# Antibody swaps against Ribonuclease TUDOR 1

The target is the TNase-like domain of Ribonuclease TUDOR 1 from Arabidopsis thaliana. Its site is largely helical, mixing hydrophobic and charged side chains. All structures and binding outcomes here are computed predictions, with no measurements behind them.

Target sequence: QWLKGRVKAVTSGDCLVITALSHNRAGPPPEKTITFSSLMAPKMARRGGIDEPFAWESKEFLRKLCIGKEVAFKVDYKVEAIAGREFGSVFLGNENLAKLVVKTGWAKVREPGQQNQDKVSPYIKELLQLEELAKQEGYGRWSK

Starting antibody Fv: VH: QVQLQESGPGLVKPSQTLSLTCSFSGFSISTPGLAYGWIRQPSGKGLEWLAYIEYDGKKYYNPSLKSRLTISKDTSKNQVSLKITSVTAADTAVYFCARVIFNAFDYWGQGTLVTVSS VL: DIQMTQSTSSLSASVGDRVTITCRASQRITIGLAWYQQKPGKAVKLLIYYIPNLHSGVPSRFSGSGSGTDYTLTISSLQQEDFATYFCQQSFSLPWTFGQGTKLEIK

Computed backbone of the complex, before any changes:
Amino acid sequence: QWLKGRVKAVTSGDCLVITALSHNRAGPPPEKTITFSSLMAPKMARRGGIDEPFAWESKEFLRKLCIGKEVAFKVDYKVEAIAGREFGSVFLGNENLAKLVVKTGWAKVREPGQQNQDKVSPYIKELLQLEELAKQEGYGRWSK
Amino acid sequence: QVQLQESGPGLVKPSQTLSLTCSFSGFSISTPGLAYGWIRQPSGKGLEWLAYIEYDGKKYYNPSLKSRLTISKDTSKNQVSLKITSVTAADTAVYFCARVIFNAFDYWGQGTLVTVSS
Amino acid sequence: DIQMTQSTSSLSASVGDRVTITCRASQRITIGLAWYQQKPGKAVKLLIYYIPNLHSGVPSRFSGSGSGTDYTLTISSLQQEDFATYFCQQSFSLPWTFGQGTKLEIK
């Protein structure tokens, strides 16, 4: 079930805050935080920590790509162990953002564990291929 | 190392079909995530994108020439080809093949001149 | 179709100068903007893709910036080998289109 929204914020190289395009009610539009399914961007540090290498570059790439833009998105799964965090797929026009982020080398692909085979991107096969391409070509975090 | 080499006829008569081939080495044209395109540059003019074909065979053409263009690939030979039918003097140009990633051309051949003349 | 315009066809500068080359799109685009270097007798070279990403092996003195309709390529300290023609390309929508080029001449 695909929904439309506008990217309000980018919190990491794999995570967006998306708002409804319009609403008739008083107050701010509803928001949804979506993390890209099966992706792991370099982590932004918490207070007192140090960012992982390329965390800023990964976040900035995604922000410049999609901030303020209309996107189509779908929640693929939720992970209750981390407060029901929602993982999904997001398109900007015809561009699958997860594929773009992996192909440019700004996120790794997370393969499912033995127990979580159903918690995976519907695009996992292509994502793995694109990750391998990014590694071979030395893009983004794979640069030497 | 990635290399691309255009091969073409040099001279083609008006109304005939121009056929070009790009040979690739250093990688397979079946590599997921890649695509292969053709660009031309008439003398003293800018670059014009003609077509590209994705690793899985999906094709895209410049609408201004679409009815005259055919792009294809032969994975066993690691080659991509372009045909332009019904050529005129306006088709005289240097023709480049290039590899596509990120909707940009990351490696180019050196180009081959094609002259359309009686 | 989106037209890409490079208003300056030729530009002269000295080694060590900071050089800025501009490119304007006829309508707003997002990240689908690339910059290329073309030298006589050599294959065209990709410099910048998906502004501002530097292609592998491109010196860090090259950078790309811009948004909406206005985009720039900057060379922070011009080197002798940077004599070339530079052109932009949009890939936001088909057909993909190129700027007409800016020839950079070294004094």

Numbering is sequential along each chain. Initially, the heavy chain meets target Lys103, Thr104, Gln129, Leu133, Glu137 and Tyr139, while the light chain covers target Phe61, Leu65, Leu100 and Thr104.

## Heavy-chain D56N/K59E, light-chain F92G

Is binding tighter, looser or the same with D56N/K59E/F92G?

Prediction: Tighter, and this mutant becomes the running best. The swaps alter heavy-chain charges and remove a light-chain ring, but none of these positions holds a steady target contact before or after, leaving the gain unexplained.

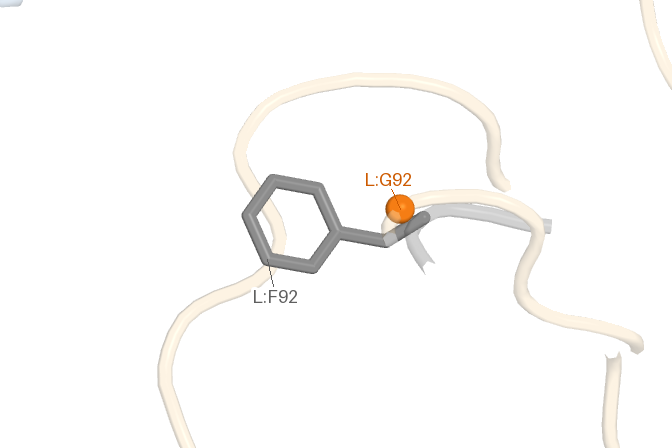
Light-chain F92G, with no target residue in range; close-ups show old side chains gray, new ones orange and target residues blue. Here and below, any dashes link polar atoms that lie close in one sampled model; a bond that most other predictions lack is treated as absent in the text.

## Heavy-chain L34V/I101Q

True or false: L34V/I101Q makes a weaker binder?

Prediction: Probably true. The shorter Val34 only grazes target Leu133, and Gln101 keeps target Tyr139 but loses Lys103 and Leu133. New contacts elsewhere, including a hydrogen bond from heavy-chain Tyr55 to target Glu126, apparently cannot replace the lost packing.

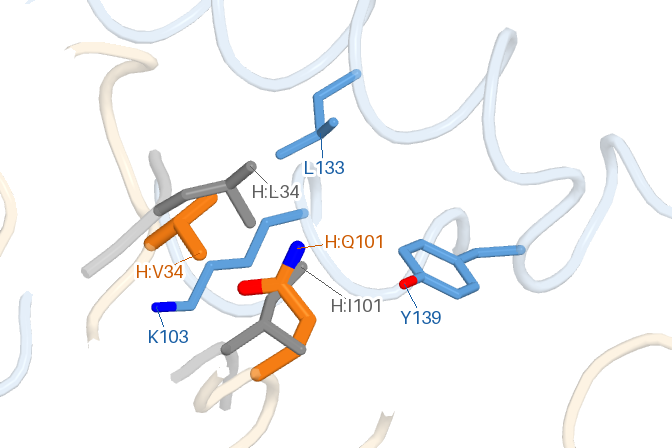
Heavy-chain L34V/I101Q with target Lys103, Leu133 and Tyr139.

## Heavy-chain G33V/Y55R/F102Q

Does G33V/Y55R/F102Q weaken the interaction?

Prediction: Yes, greatly, and no reliable pose remains. In CDR-H3, Phe102 had rested against target Lys103, Thr104 and Tyr139. Losing that ring may matter, though the added bulk at 33 or charge at 55 could too.

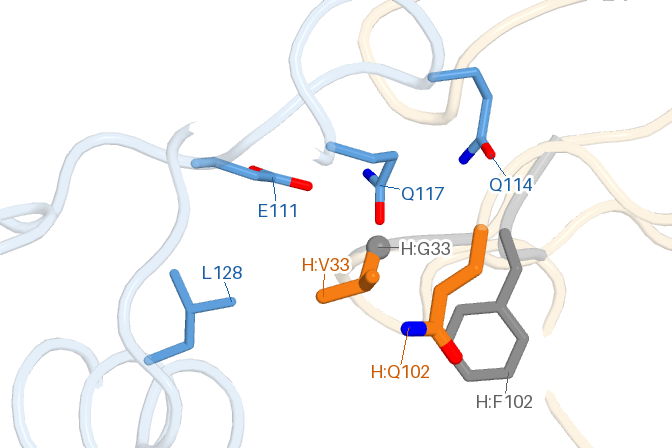
Heavy-chain G33V/F102Q, old binder overlaid on the new pose, with target Glu111, Gln114, Gln117 and Leu128.

## Heavy-chain Y55M, light-chain Y50W

What does Y55M/Y50W do to affinity?

Prediction: Affinity decreases sharply, and the antibody's placement becomes uncertain. Tryptophan may be too large where light-chain Tyr50 meets target Phe61 and Leu100. Heavy-chain Tyr55 only brushes target Gln129, but its swap may contribute.

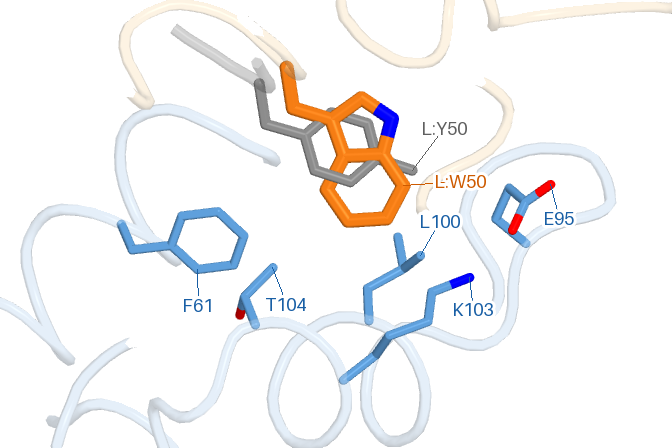
Light-chain Y50W with target Phe61, Leu100, Lys103 and Thr104.

## Heavy-chain F102D, light-chain Y50M

How does F102D/Y50M affect the thermodynamic favourability of binding?

Prediction: It goes far down, with no dependable pose. Two aromatic contacts go at once, and aspartate is probably costly to bury where phenylalanine lay against target Tyr139, even with target Lys103 nearby.

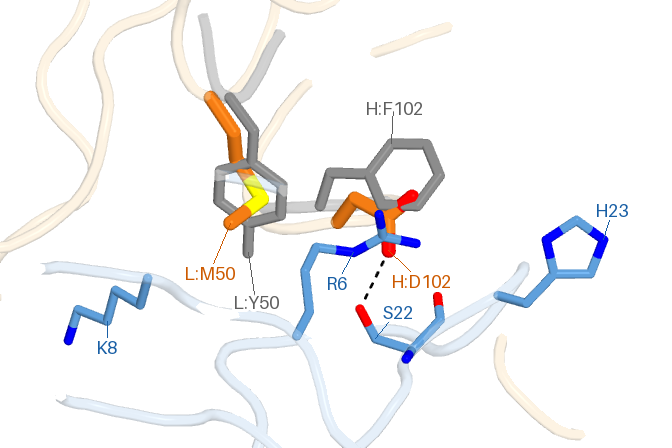
Heavy-chain F102D and light-chain Y50M, old binder overlaid on the new pose, with target Arg6, Lys8, Ser22 and His23.

## Heavy-chain V100I, light-chain G92F

Up, down or flat: where does V100I/G92F take binding?

Prediction: Far down, with the docking unresolved. Neither position steadily touches the target in the running best, so contacts offer no explanation. Enlarging heavy-chain Val100 or restoring light-chain Phe92 might disturb loop shape.

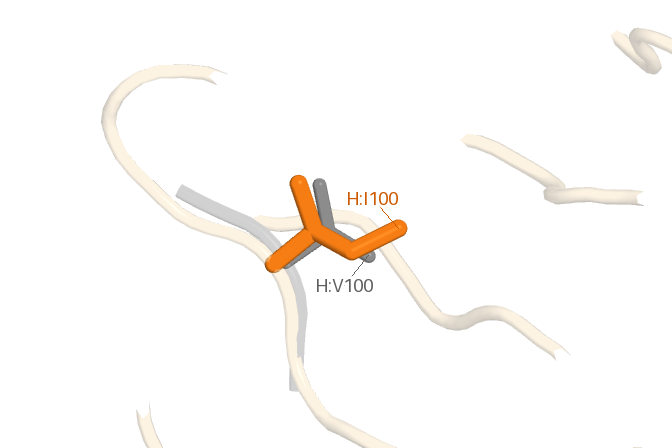
Heavy-chain V100I, with no target residue in range.

## Heavy-chain P32G/D106K

What is the verdict on P32G/D106K: tighter, looser or the same?

Prediction: Much looser, without a trustworthy pose. Pro32 had leaned on target Gln129, while Asp106 skimmed target Tyr139. Glycine may slacken CDR-H1, and the charge reversal may unsettle CDR-H3.

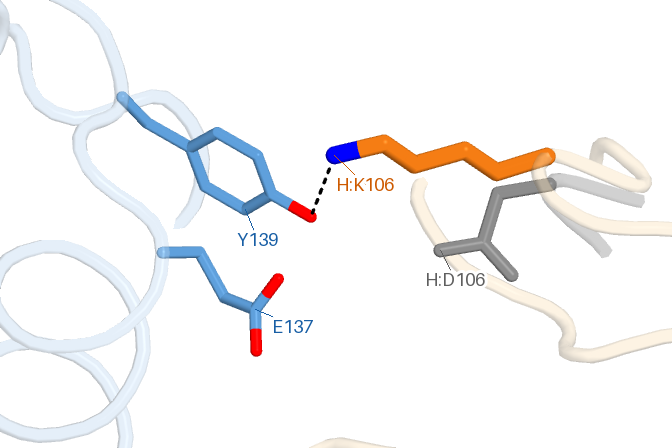
Heavy-chain D106K with target Glu137 and Tyr139.

## Heavy-chain L34F/Y55T, light-chain I31E

True or false: L34F/Y55T/I31E weakens binding?

Prediction: True, severely, and placement is uncertain. Light-chain Ile31 had touched target Leu65, Leu92 and Glu95, a greasy and acidic patch likely to disfavour glutamate. Heavy-chain Phe34 might also crowd target Leu133.

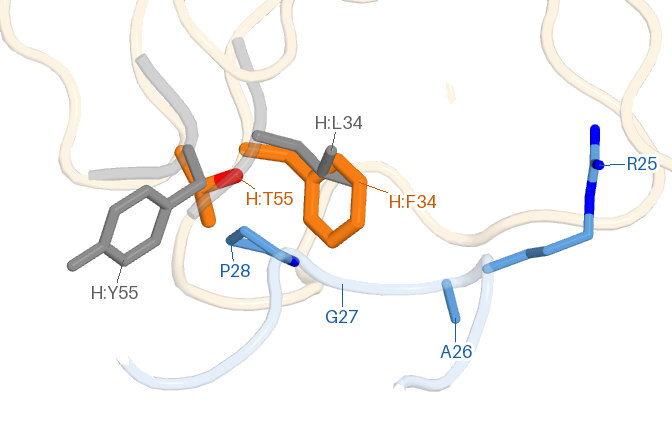
Heavy-chain L34F/Y55T, old binder overlaid on the new pose, with target Arg25 through Pro28.

## Light-chain I31V

Does I31V weaken the interaction?

Prediction: No, it is essentially unaffected, and the running best stands. The smaller CDR-L1 residue keeps target Leu65 while losing Leu92 and Glu95, suggesting that those lost contacts add little here.

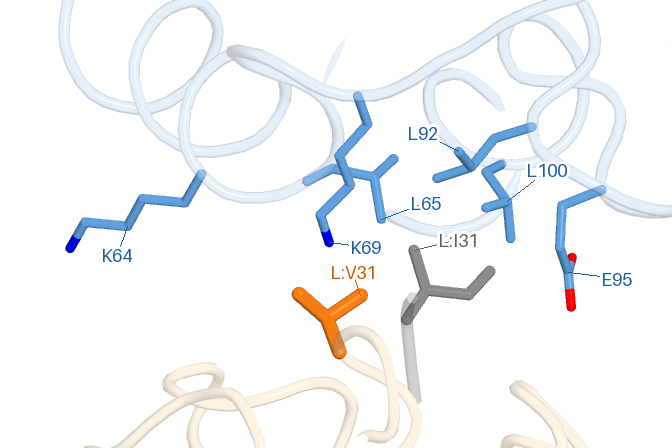
Light-chain I31V with target Leu65, Leu92 and Glu95.

## Light-chain I31V/P52F

What effect does I31V/P52F have on affinity?

Prediction: Affinity increases greatly, and both swaps enter the running best. In CDR-L2, Phe52 lies against target Lys64, which proline scarcely reached. Val31 touches target Leu65 and Glu95, and light-chain Tyr50 gains a hydrogen bond to target Lys103. Since I31V alone is neutral, P52F probably drives the gain, perhaps by covering lysine's hydrocarbon stem with its ring.

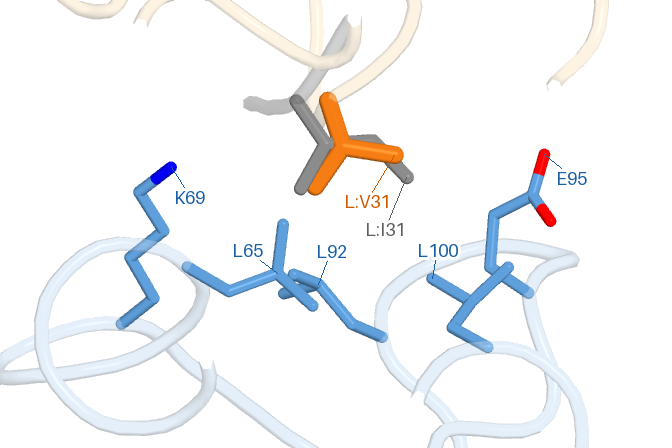
Light-chain I31V with target Leu65, Lys69, Leu92 and Glu95.

## Light-chain Y50D

How does Y50D change the favourability of binding?

Prediction: It drops steeply, leaving no credible pose. Tyr50 had nestled against target Phe61, Leu100 and Thr104 and hydrogen-bonded to Lys103. This lone swap suggests that a short, charged group cannot replace the ring on that largely hydrophobic surface.

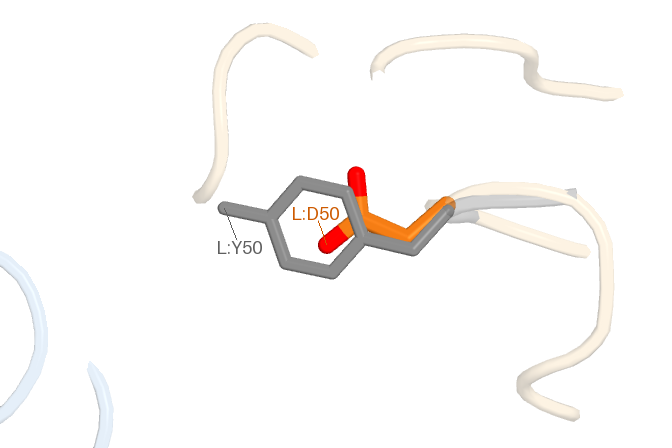
Light-chain Y50D, old binder overlaid on the new pose, with no target residue in range.

## Heavy-chain P32Q

Is binding up, down or flat with P32Q?

Prediction: Far down. Gln32 keeps its contact with target Gln129 and even adds a hydrogen bond. However, heavy-chain Asn103 and light-chain Thr30 lose hydrogen bonds to target Glu95 and Lys69 respectively, and light-chain Tyr50 leaves target Phe61. Proline's rigidity may help align the wider interface.

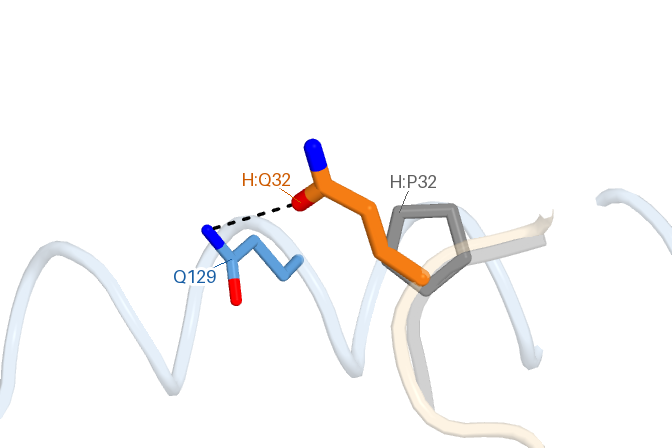
Heavy-chain P32Q with target Gln129.

## Light-chain N53V

Does N53V leave binding tighter, looser or the same?

Prediction: Slightly tighter, making this the running best. Both residues touch target Phe61, but nonpolar valine may suit that ring better. Light-chain Phe52 also reaches target Phe61, light-chain Thr30 meets target Leu92, and heavy-chain Tyr55 hydrogen-bonds to target Gln129.

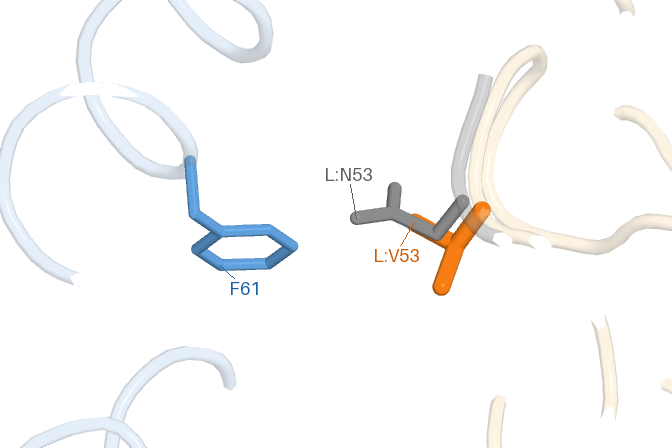
Light-chain N53V with target Phe61.

## Heavy-chain L34Y/F102Q, light-chain Y50S

True or false: L34Y/F102Q/Y50S gives a weaker binder?

Prediction: True, much weaker, with no settled pose. Both rings touching target Thr104 give way to smaller polar groups, probably sacrificing packing, while a bulkier tyrosine replaces the leucine beside target Leu133. Their effects cannot be separated.

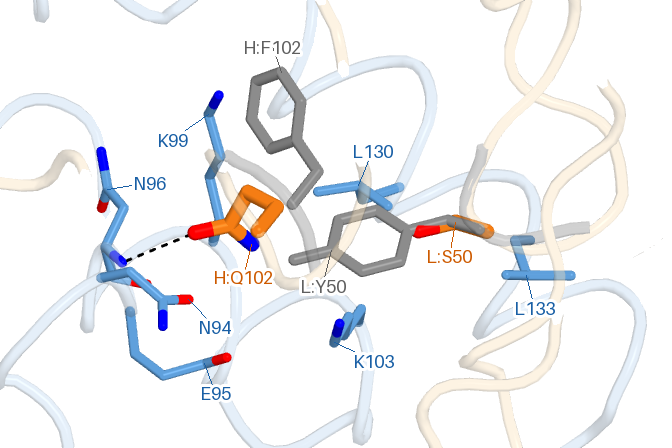
Heavy-chain F102Q and light-chain Y50S, old binder overlaid on the new pose, with target Glu95, Lys103 and Leu133.

## Heavy-chain Y55Q/R99I, light-chain I51Y

Does Y55Q/R99I/I51Y weaken the interaction?

Prediction: Yes, greatly, and the docking is unreliable. Isoleucine cannot reproduce heavy-chain Arg99's salt bridge to target Glu137. Replacing the tyrosine bonded to target Gln129, or adding bulk near target Lys69, may also hurt.

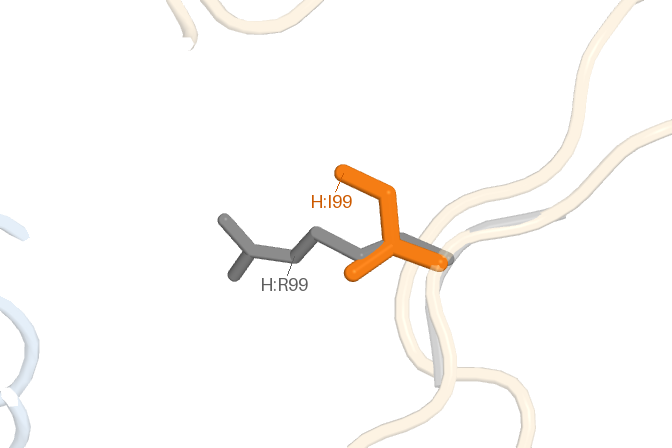
Heavy-chain R99I, old binder overlaid on the new pose, with no target residue in range.

## Heavy-chain R99K/F102Y, light-chain V31N

How does affinity respond to R99K/F102Y/V31N?

Prediction: It decreases sharply, and the pose is doubtful. Lysine may reach target Glu137 less well, tyrosine's hydroxyl may fit poorly near target Tyr139, and asparagine may mismatch target Leu65 and Leu92. No single cause is isolated.

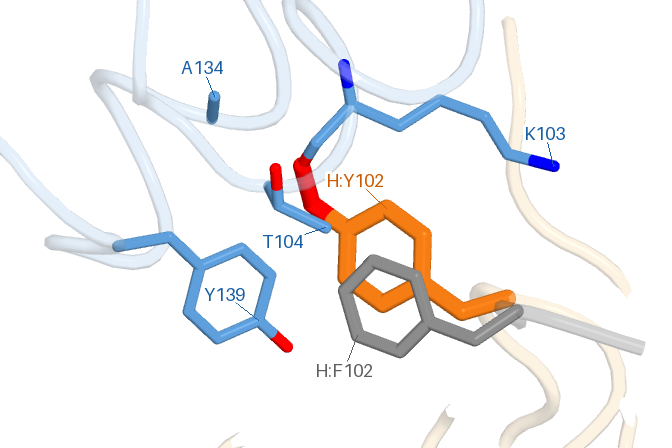
Heavy-chain F102Y with target Lys103, Thr104, Ala134 and Tyr139.

## Heavy-chain P32S/I101W, light-chain Y50W

How is the favourability of binding affected by P32S/I101W/Y50W?

Prediction: It falls a long way, with no convincing placement. Serine removes proline's constraint beside target Gln129, while the tryptophans may crowd target Leu133 and Tyr139 on the heavy-chain side and Leu100 and Thr104 on the light-chain side.

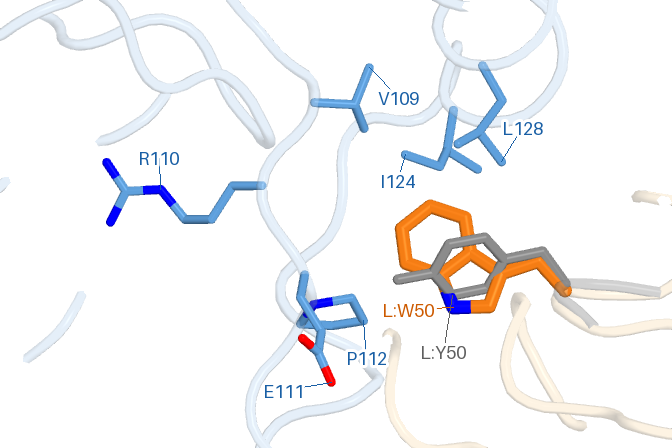
Light-chain Y50W, old binder overlaid on the new pose, with target Val109 through Pro112, Ile124 and Leu128.

## What does this target want from a binder?

The overall best carries heavy-chain D56N/K59E and light-chain I31V/P52F/N53V/F92G. It is predicted to bind far better than the start, with a confidently modelled interface.

Final sequence: VH: QVQLQESGPGLVKPSQTLSLTCSFSGFSISTPGLAYGWIRQPSGKGLEWLAYIEYNGKEYYNPSLKSRLTISKDTSKNQVSLKITSVTAADTAVYFCARVIFNAFDYWGQGTLVTVSS VL: DIQMTQSTSSLSASVGDRVTITCRASQRITVGLAWYQQKPGKAVKLLIYYIFVLHSGVPSRFSGSGSGTDYTLTISSLQQEDFATYFCQQSGSLPWTFGQGTKLEIK

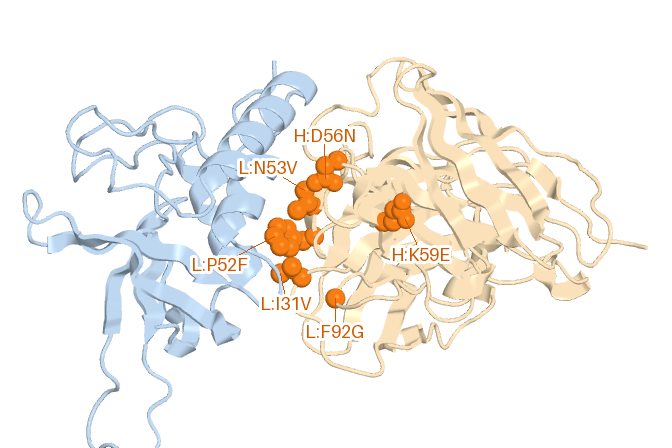
The final complex, target pale blue and binder pale orange, with side chains that differ from the start as orange spheres.

On the light chain, the predictions favour aromatic and nonpolar cover: Phe52 against target Phe61, Lys64 and Leu65, Val53 against target Phe61, and an aliphatic residue at 31 against target Leu65. Light-chain Tyr50 supplies both a ring for target Leu100 and Thr104 and a hydrogen bond to Lys103.

On the heavy chain, they favour rigid Pro32 and hydrogen-bonding Tyr55 at target Gln129, Arg99 opposite target Glu137, and hydrophobic Leu34, Ile101 and Phe102 across the patch formed by target Lys103, Thr104, Leu133 and Tyr139. Of these heavy-chain positions, only 32 is tested alone.

The predictions argue against aspartate at light-chain 50 and glutamine at heavy-chain 32, despite the latter's extra hydrogen bond. Less directly, the combined mutants argue against making the central hydrophobic residues polar or enlarging them to tryptophan.